The target was a PEP-CTERM protein-sorting domain-containing protein from Cyanophyceae.

Target sequence: MGLSTSQPVAAATLLEDNFDAENSGTGTLNYSGLANWDVTDGSVDLIGNGFFDFLPSNGLYLDLDGSTGNAGKLESKTTYSFNPGDIVELKFNLAGSQRGDTNSVTVSLGSLLNEVFTLNSPTSLTTITRSFTVASATNAELVFDHSGGDSFGLLLDNVKLSVNPQTPLTSVPEPGSTLGILALGVLAAGSCFNRKLSQEKRSKQDN

Starting binder sequence: QKLKDKKLQEKFIKSFLEIVNEKDKELMKKKRKEMLEIFKKAGLTDEEFDFAFKEANFEFAKAVKKEKLKQ

Modelled complex:
């Protein structure tokens, strides 16, 4: 039995934000004090916990088309670096405006994602998941850019960005020939991340 | 006292309903901007207007939800 270097690498959480700690737990309109985000255009409202609470029992969340009448653009404060072979997962909860219209948000993650989500107003809070294999080294900010400016925005909660880092594949050496190894592909090596950390980081995500 | 003026309150509600019933997003945005200017001249700050507009927005959402439950 030769050496084996194929080991699973635990997912690492890069961003997990349920907004519940914002503003000491109290909603406010046209909020720009987000811990993990810059509001780089327009405005968003921090709502929930009985404050303009369209979706009771979901803590605090964002209305992406804030009360200034200019739709919000959220950019993550962190620029994330990804390596070839990384598997990136983005999860977020999105609901319709609840106000009798249809709204769209563009969600982008550098070159990995640029997708428009359009929801009718009564759409309940829905989990959206996207997964990507990184082809080349890249840097990305996570962006939620709401269209319009009618103050009737989509409702965003429970954002989670995670990565399964690529690990180098270390072949099992066999006497004689390395040309006989056909299991080339995903590289895996090094220390494993703690999988329990990933589970504990999701404590706010599910009600 | 601030929106206790019945005429001003009625004008606010009427203007809000025109906005919420507008299907053209660009025209809706224009109408909201015009409404803001009217109520600023009547003495509201931007903050007071935004809050009042959000209150109307929230009451409308409750009415929409109530109608859906009857289906």

All structures and binding outcomes here were computed rather than measured.

The first step was N57Q, in binder helix 3. N57 lay against target R99 and F152 and hydrogen-bonded to R99 and the backbone of target S151. With N57Q, predicted binding improved greatly, and this design became the running best. Glutamine kept the same partners, while binder K29 gained a contact with target G149. The longer side chain may have let the amide make its bonds with the helices more comfortably seated.

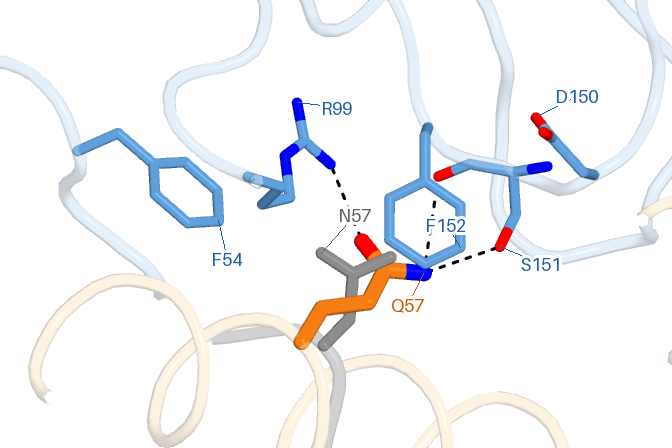
N57Q, with the old side chain in gray, the new one in orange, and target F54, R99, D150, S151 and F152 in blue. Throughout, dashed lines are the polar contacts of just the one model drawn; only those that persist from model to model count as bonds in the text.

Next came F58V, in helix 3, where the phenylalanine rested on target F52, D53 and F54. The binder with F58V was predicted to underperform the running best by a wide margin. It could not be placed reliably on the target. Valine was probably too small to cover this largely aromatic patch.

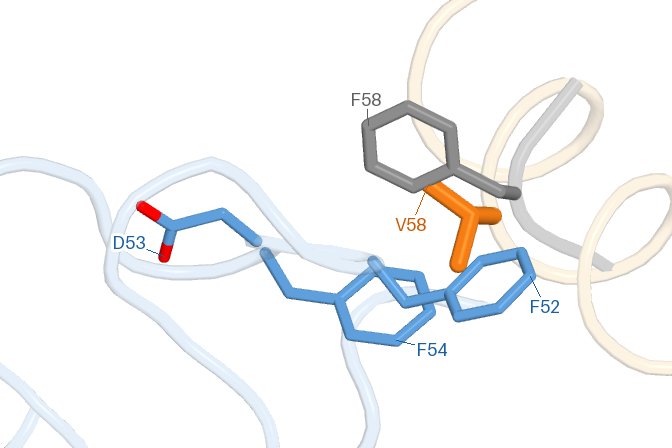
F58V laid onto the earlier design's pose, beside target F52, D53 and F54.

F51Y added a hydroxyl to a helix 3 ring that touched the target's L29, F51 and F52. For predicted binding, the replacement was about neutral, and it was not kept. Tyrosine met the same residues, suggesting that the ring did the work and the hydroxyl added little.

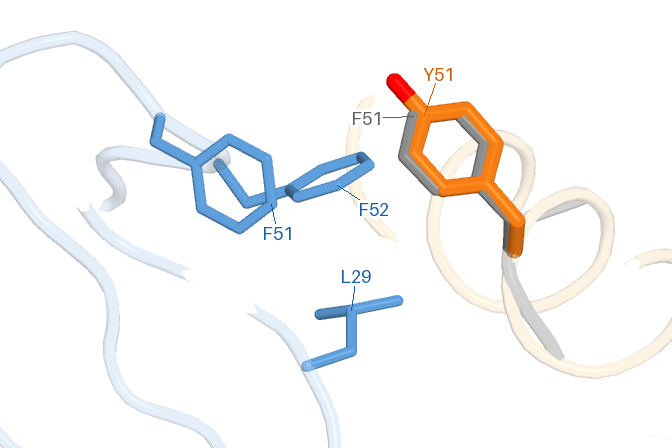
Binder replacement F51Y, with target L29, F51 and F52.

E55M replaced a helix 3 glutamate that leaned on target F52. Following E55M, computed binding was essentially unaltered, so E55 stayed. Methionine also lay against F52, and a more hydrophobic contact there apparently offered no advantage.

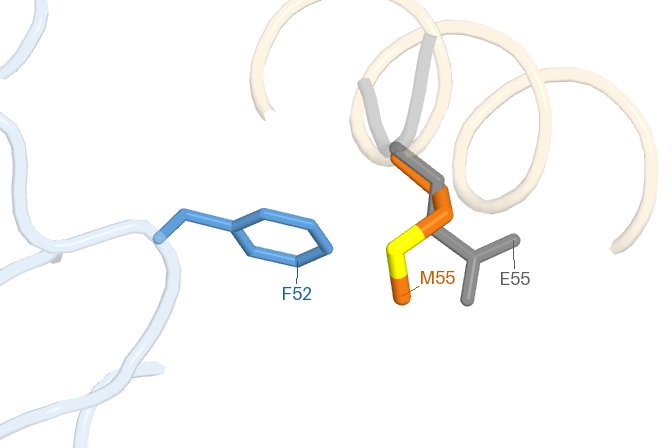
E55M beside target F52.

F58I put isoleucine in place of the helix 3 ring that covered target F52, D53 and F54. The model suggested that this left affinity far lower than in the running best. No dependable bound arrangement emerged. As with valine, a branched hydrophobic side chain seemed a poor substitute for a broad, flat ring.

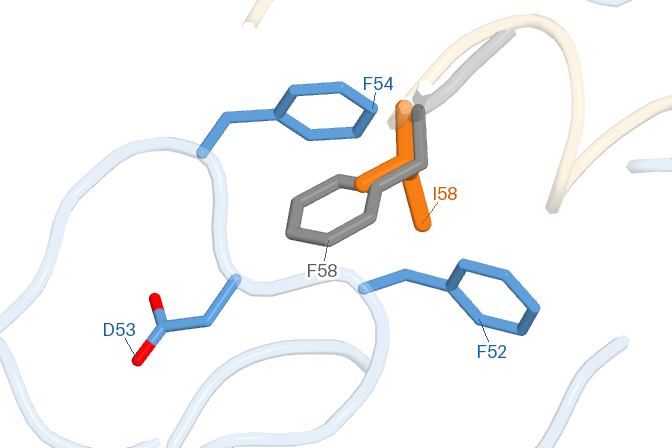
F58I superimposed on the earlier design's pose, with target F52, D53 and F54.

K25M lay in helix 2. In the running best, K25 formed salt bridges with target D101 and D150 and a hydrogen bond with target N103. The predicted consequence was weaker binding. Methionine still touched D150 but made none of those polar bonds, which likely explained the loss at this acidic patch.

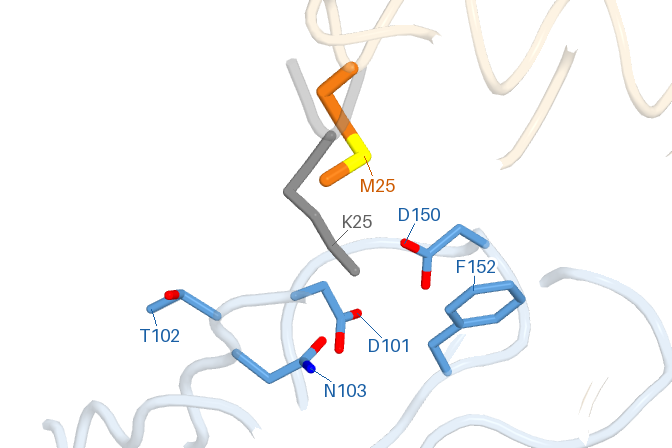
K25M among target D101, T102, N103, D150 and F152.

F58L exchanged the helix 3 phenylalanine, seated on target F52, D53 and F54, for leucine. With F58L, modelled binding weakened sharply. Leucine found no stable partner and the binder shifted: its R32 lost a hydrogen bond to the backbone of target T68, and its F51 parted from target F51. Together with valine and isoleucine, this suggested that the aromatic ring anchored the binder's position.

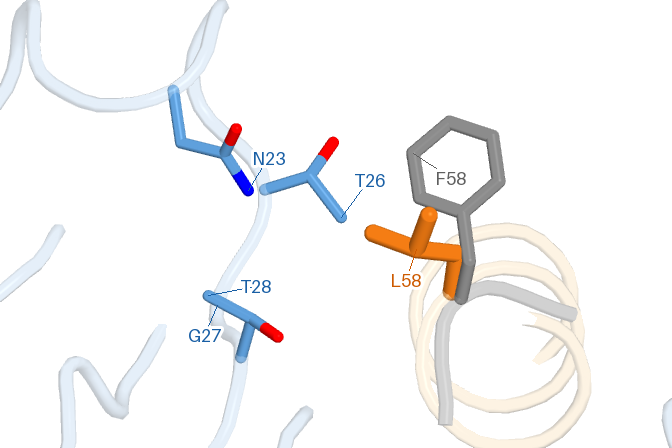
F58L, with the earlier binder laid onto the variant's pose and target N23, T26, G27 and T28 drawn.

E55G removed the helix 3 side chain that leaned on target F52. The binder with E55G roughly matched the running best in predicted binding and was not carried forward. Glycine only grazed F52. Since methionine had also made little difference, this side chain probably contributed little to the interface.

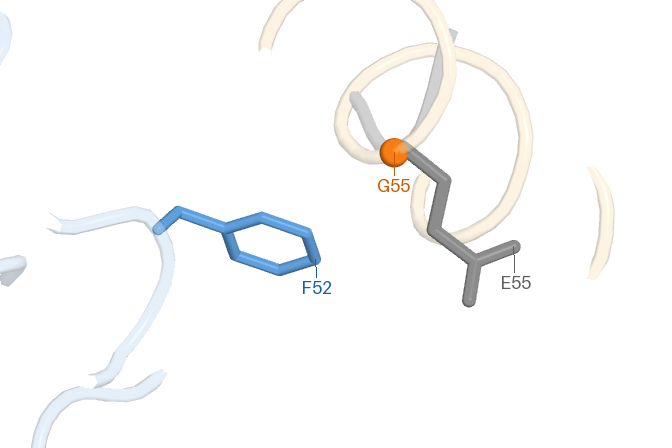
E55G next to target F52.

K25H replaced the helix 2 lysine that bonded to target D101, D150 and N103. For computed binding, K25H was about neutral, and lysine was retained. Histidine touched D101 and hydrogen-bonded to D150 and the backbone of target T102. These bonds, which methionine had not made, may have compensated for the lost salt bridges.

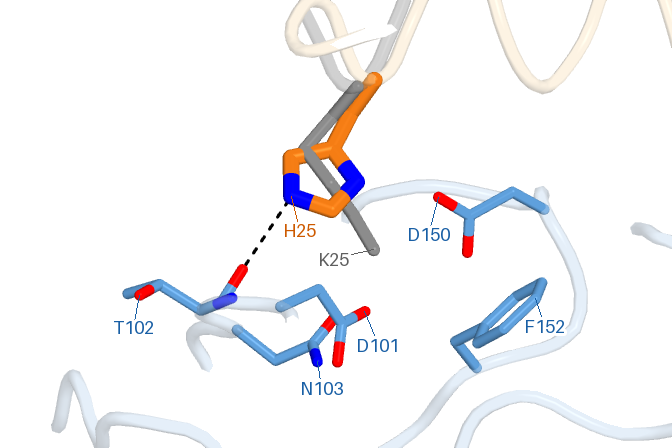
K25H with target D101, T102, N103, D150 and F152.

K25Y put tyrosine in place of the same lysine, the partner of target D101, D150 and N103. Following K25Y, predicted binding was reduced. Tyrosine instead lay against target G148 and hydrogen-bonded to its backbone, while binder K29 lost contact with target G149. Across the variants at position 25, what seemed to matter was a polar bond to the acidic patch itself, particularly D150.

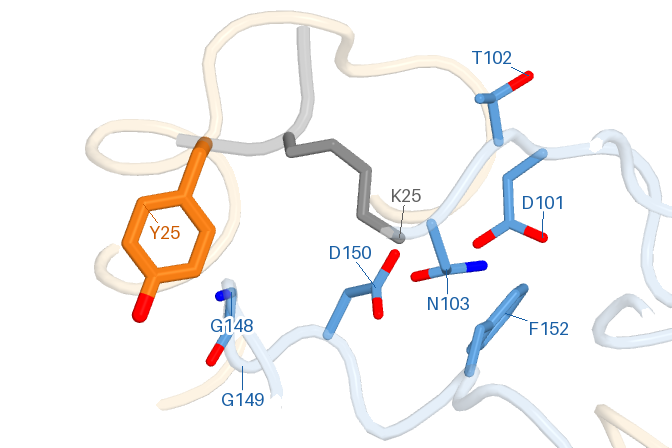
K25Y near target D101, N103, G148, G149 and D150.

R32V changed a helix 2 arginine that hydrogen-bonded to the backbone of target S67 and T68 and touched target G69 and D150. The model suggested that affinity fell far below that of the running best. The variant's position on the target was uncertain. Short, nonpolar valine presumably could neither span the two target loops nor offer arginine's hydrogen bonds.

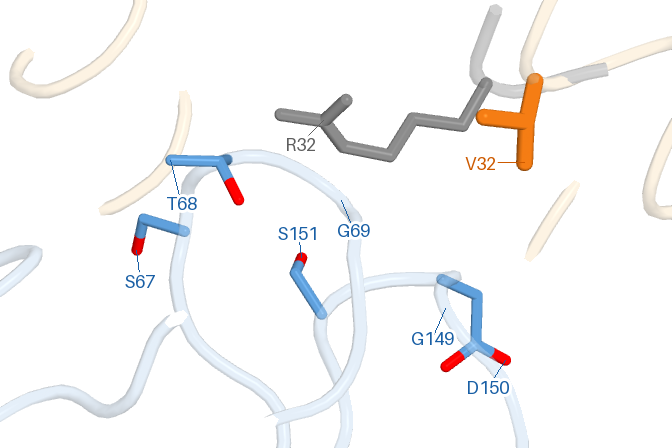
R32V laid onto the earlier design's pose, with target S67, T68, G69, G149, D150 and S151.

Q57P altered the helix 3 glutamine that touched target R99 and F152 and hydrogen-bonded to R99 and the target S151 backbone. The computed consequence was much weaker binding. Proline still touched R99 and F152 but made neither hydrogen bond. Binder K54 gained contacts with target D45 and S151, but binder K29, F60 and A61 lost theirs with target G149, R99 and F54, respectively. The missing amide was a likely cause, and proline, which lacks a backbone NH, may also have distorted the helix.

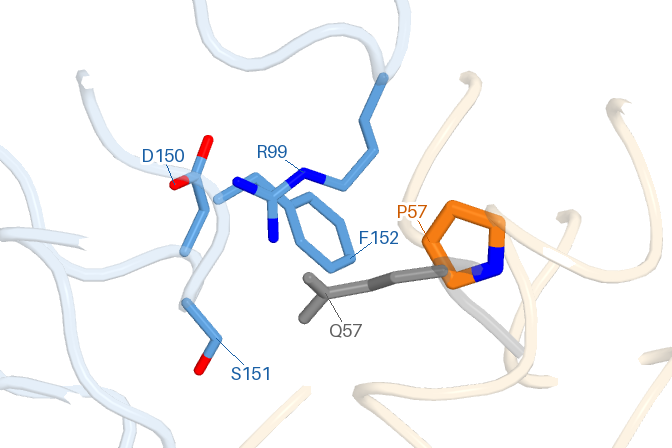
Q57P with target R99, D150, S151 and F152.

D50H replaced a helix 3 aspartate that hydrogen-bonded to target N30 and touched target S67. With D50H, predicted binding improved, and the replacement joined N57Q in the running best. Histidine kept both contacts and also reached target T68. Binder R32 lost its bond to the T68 backbone but gained a contact with target S151. The ring may have covered this polar loop more fully, although removing a negative charge could also have helped.

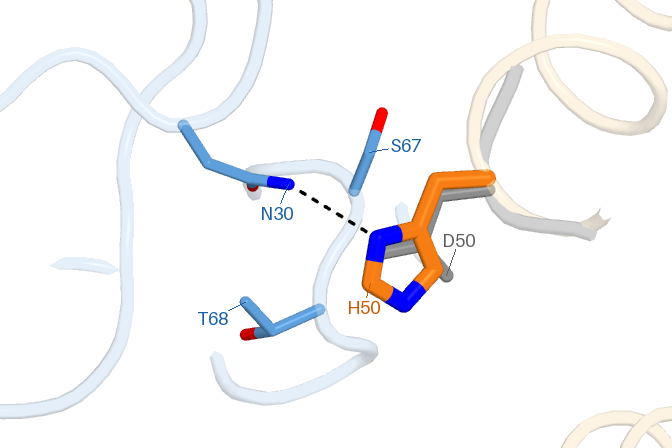
D50H beside target N30, S67 and T68.

I19L lay in helix 1, where isoleucine only brushed target F152. The binder with I19L was predicted to roughly match the running best, so I19 stayed. Leucine sat more firmly on F152, while binder R32 lost its packing against target S151. These small changes may have offset each other.

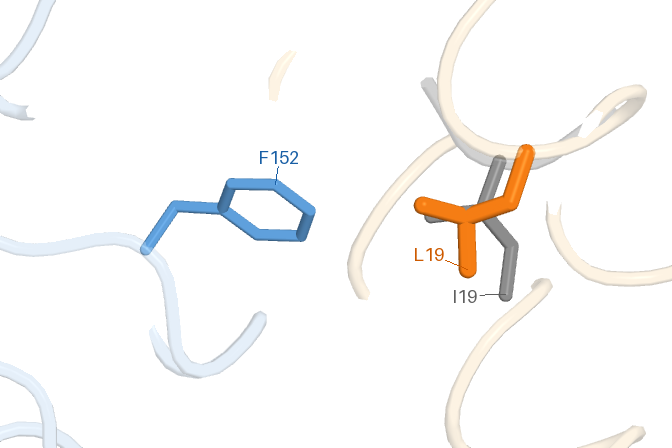
I19L beside target F152.

K54D reversed a charge in helix 3. K54 lay along target L29 and F52 and formed salt bridges with target D45 and D63, close to the positive target R99. For predicted binding, K54D was strongly detrimental. Aspartate still touched L29 and F52, but lost the salt bridges and brought a negative charge near D45. Binder F16 and R32 lost their packing against target F152 and S151, respectively, and binder H50 lost its hydrogen bond to target N30. Turning attraction into repulsion probably unsettled the wider interface.

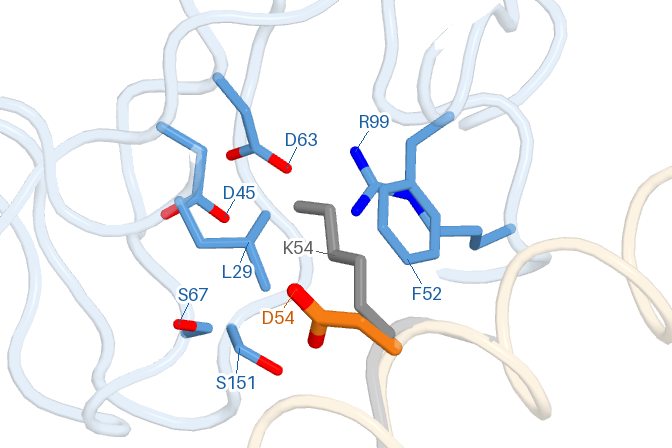
K54D among target L29, D45, F52, D63 and R99.

The best design overall carried N57Q and D50H. Its interface was modelled with confidence, and its predicted binding was far better than at the start.

Final binder sequence: QKLKDKKLQEKFIKSFLEIVNEKDKELMKKKRKEMLEIFKKAGLTDEEFHFAFKEAQFEFAKAVKKEKLKQ

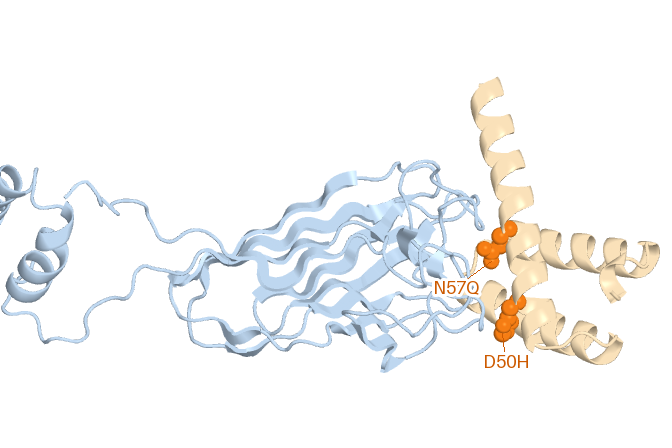
The whole final complex, with the target in pale blue, the binder in pale orange, and the N57Q and D50H side chains as orange spheres.

Against this target, the predictions favored a helix 3 with phenylalanine at 58 for the target's F52 and F54 patch, and lysine at 54 for target D45 and D63. The gains came from larger polar residues that kept their position's hydrogen bonds: glutamine at 57 for target R99 and S151, and histidine at 50 for target N30. In helix 2, they favored arginine at 32 to bridge the target's loops, and lysine or histidine at 25 to bond with target D150. Binder position 51 accepted either phenylalanine or tyrosine, and positions 19 and 55 tolerated the replacements tried. The predictions argued against aliphatic residues at 58, a negative charge at 54, proline at 57, valine at 32, and methionine or tyrosine at 25.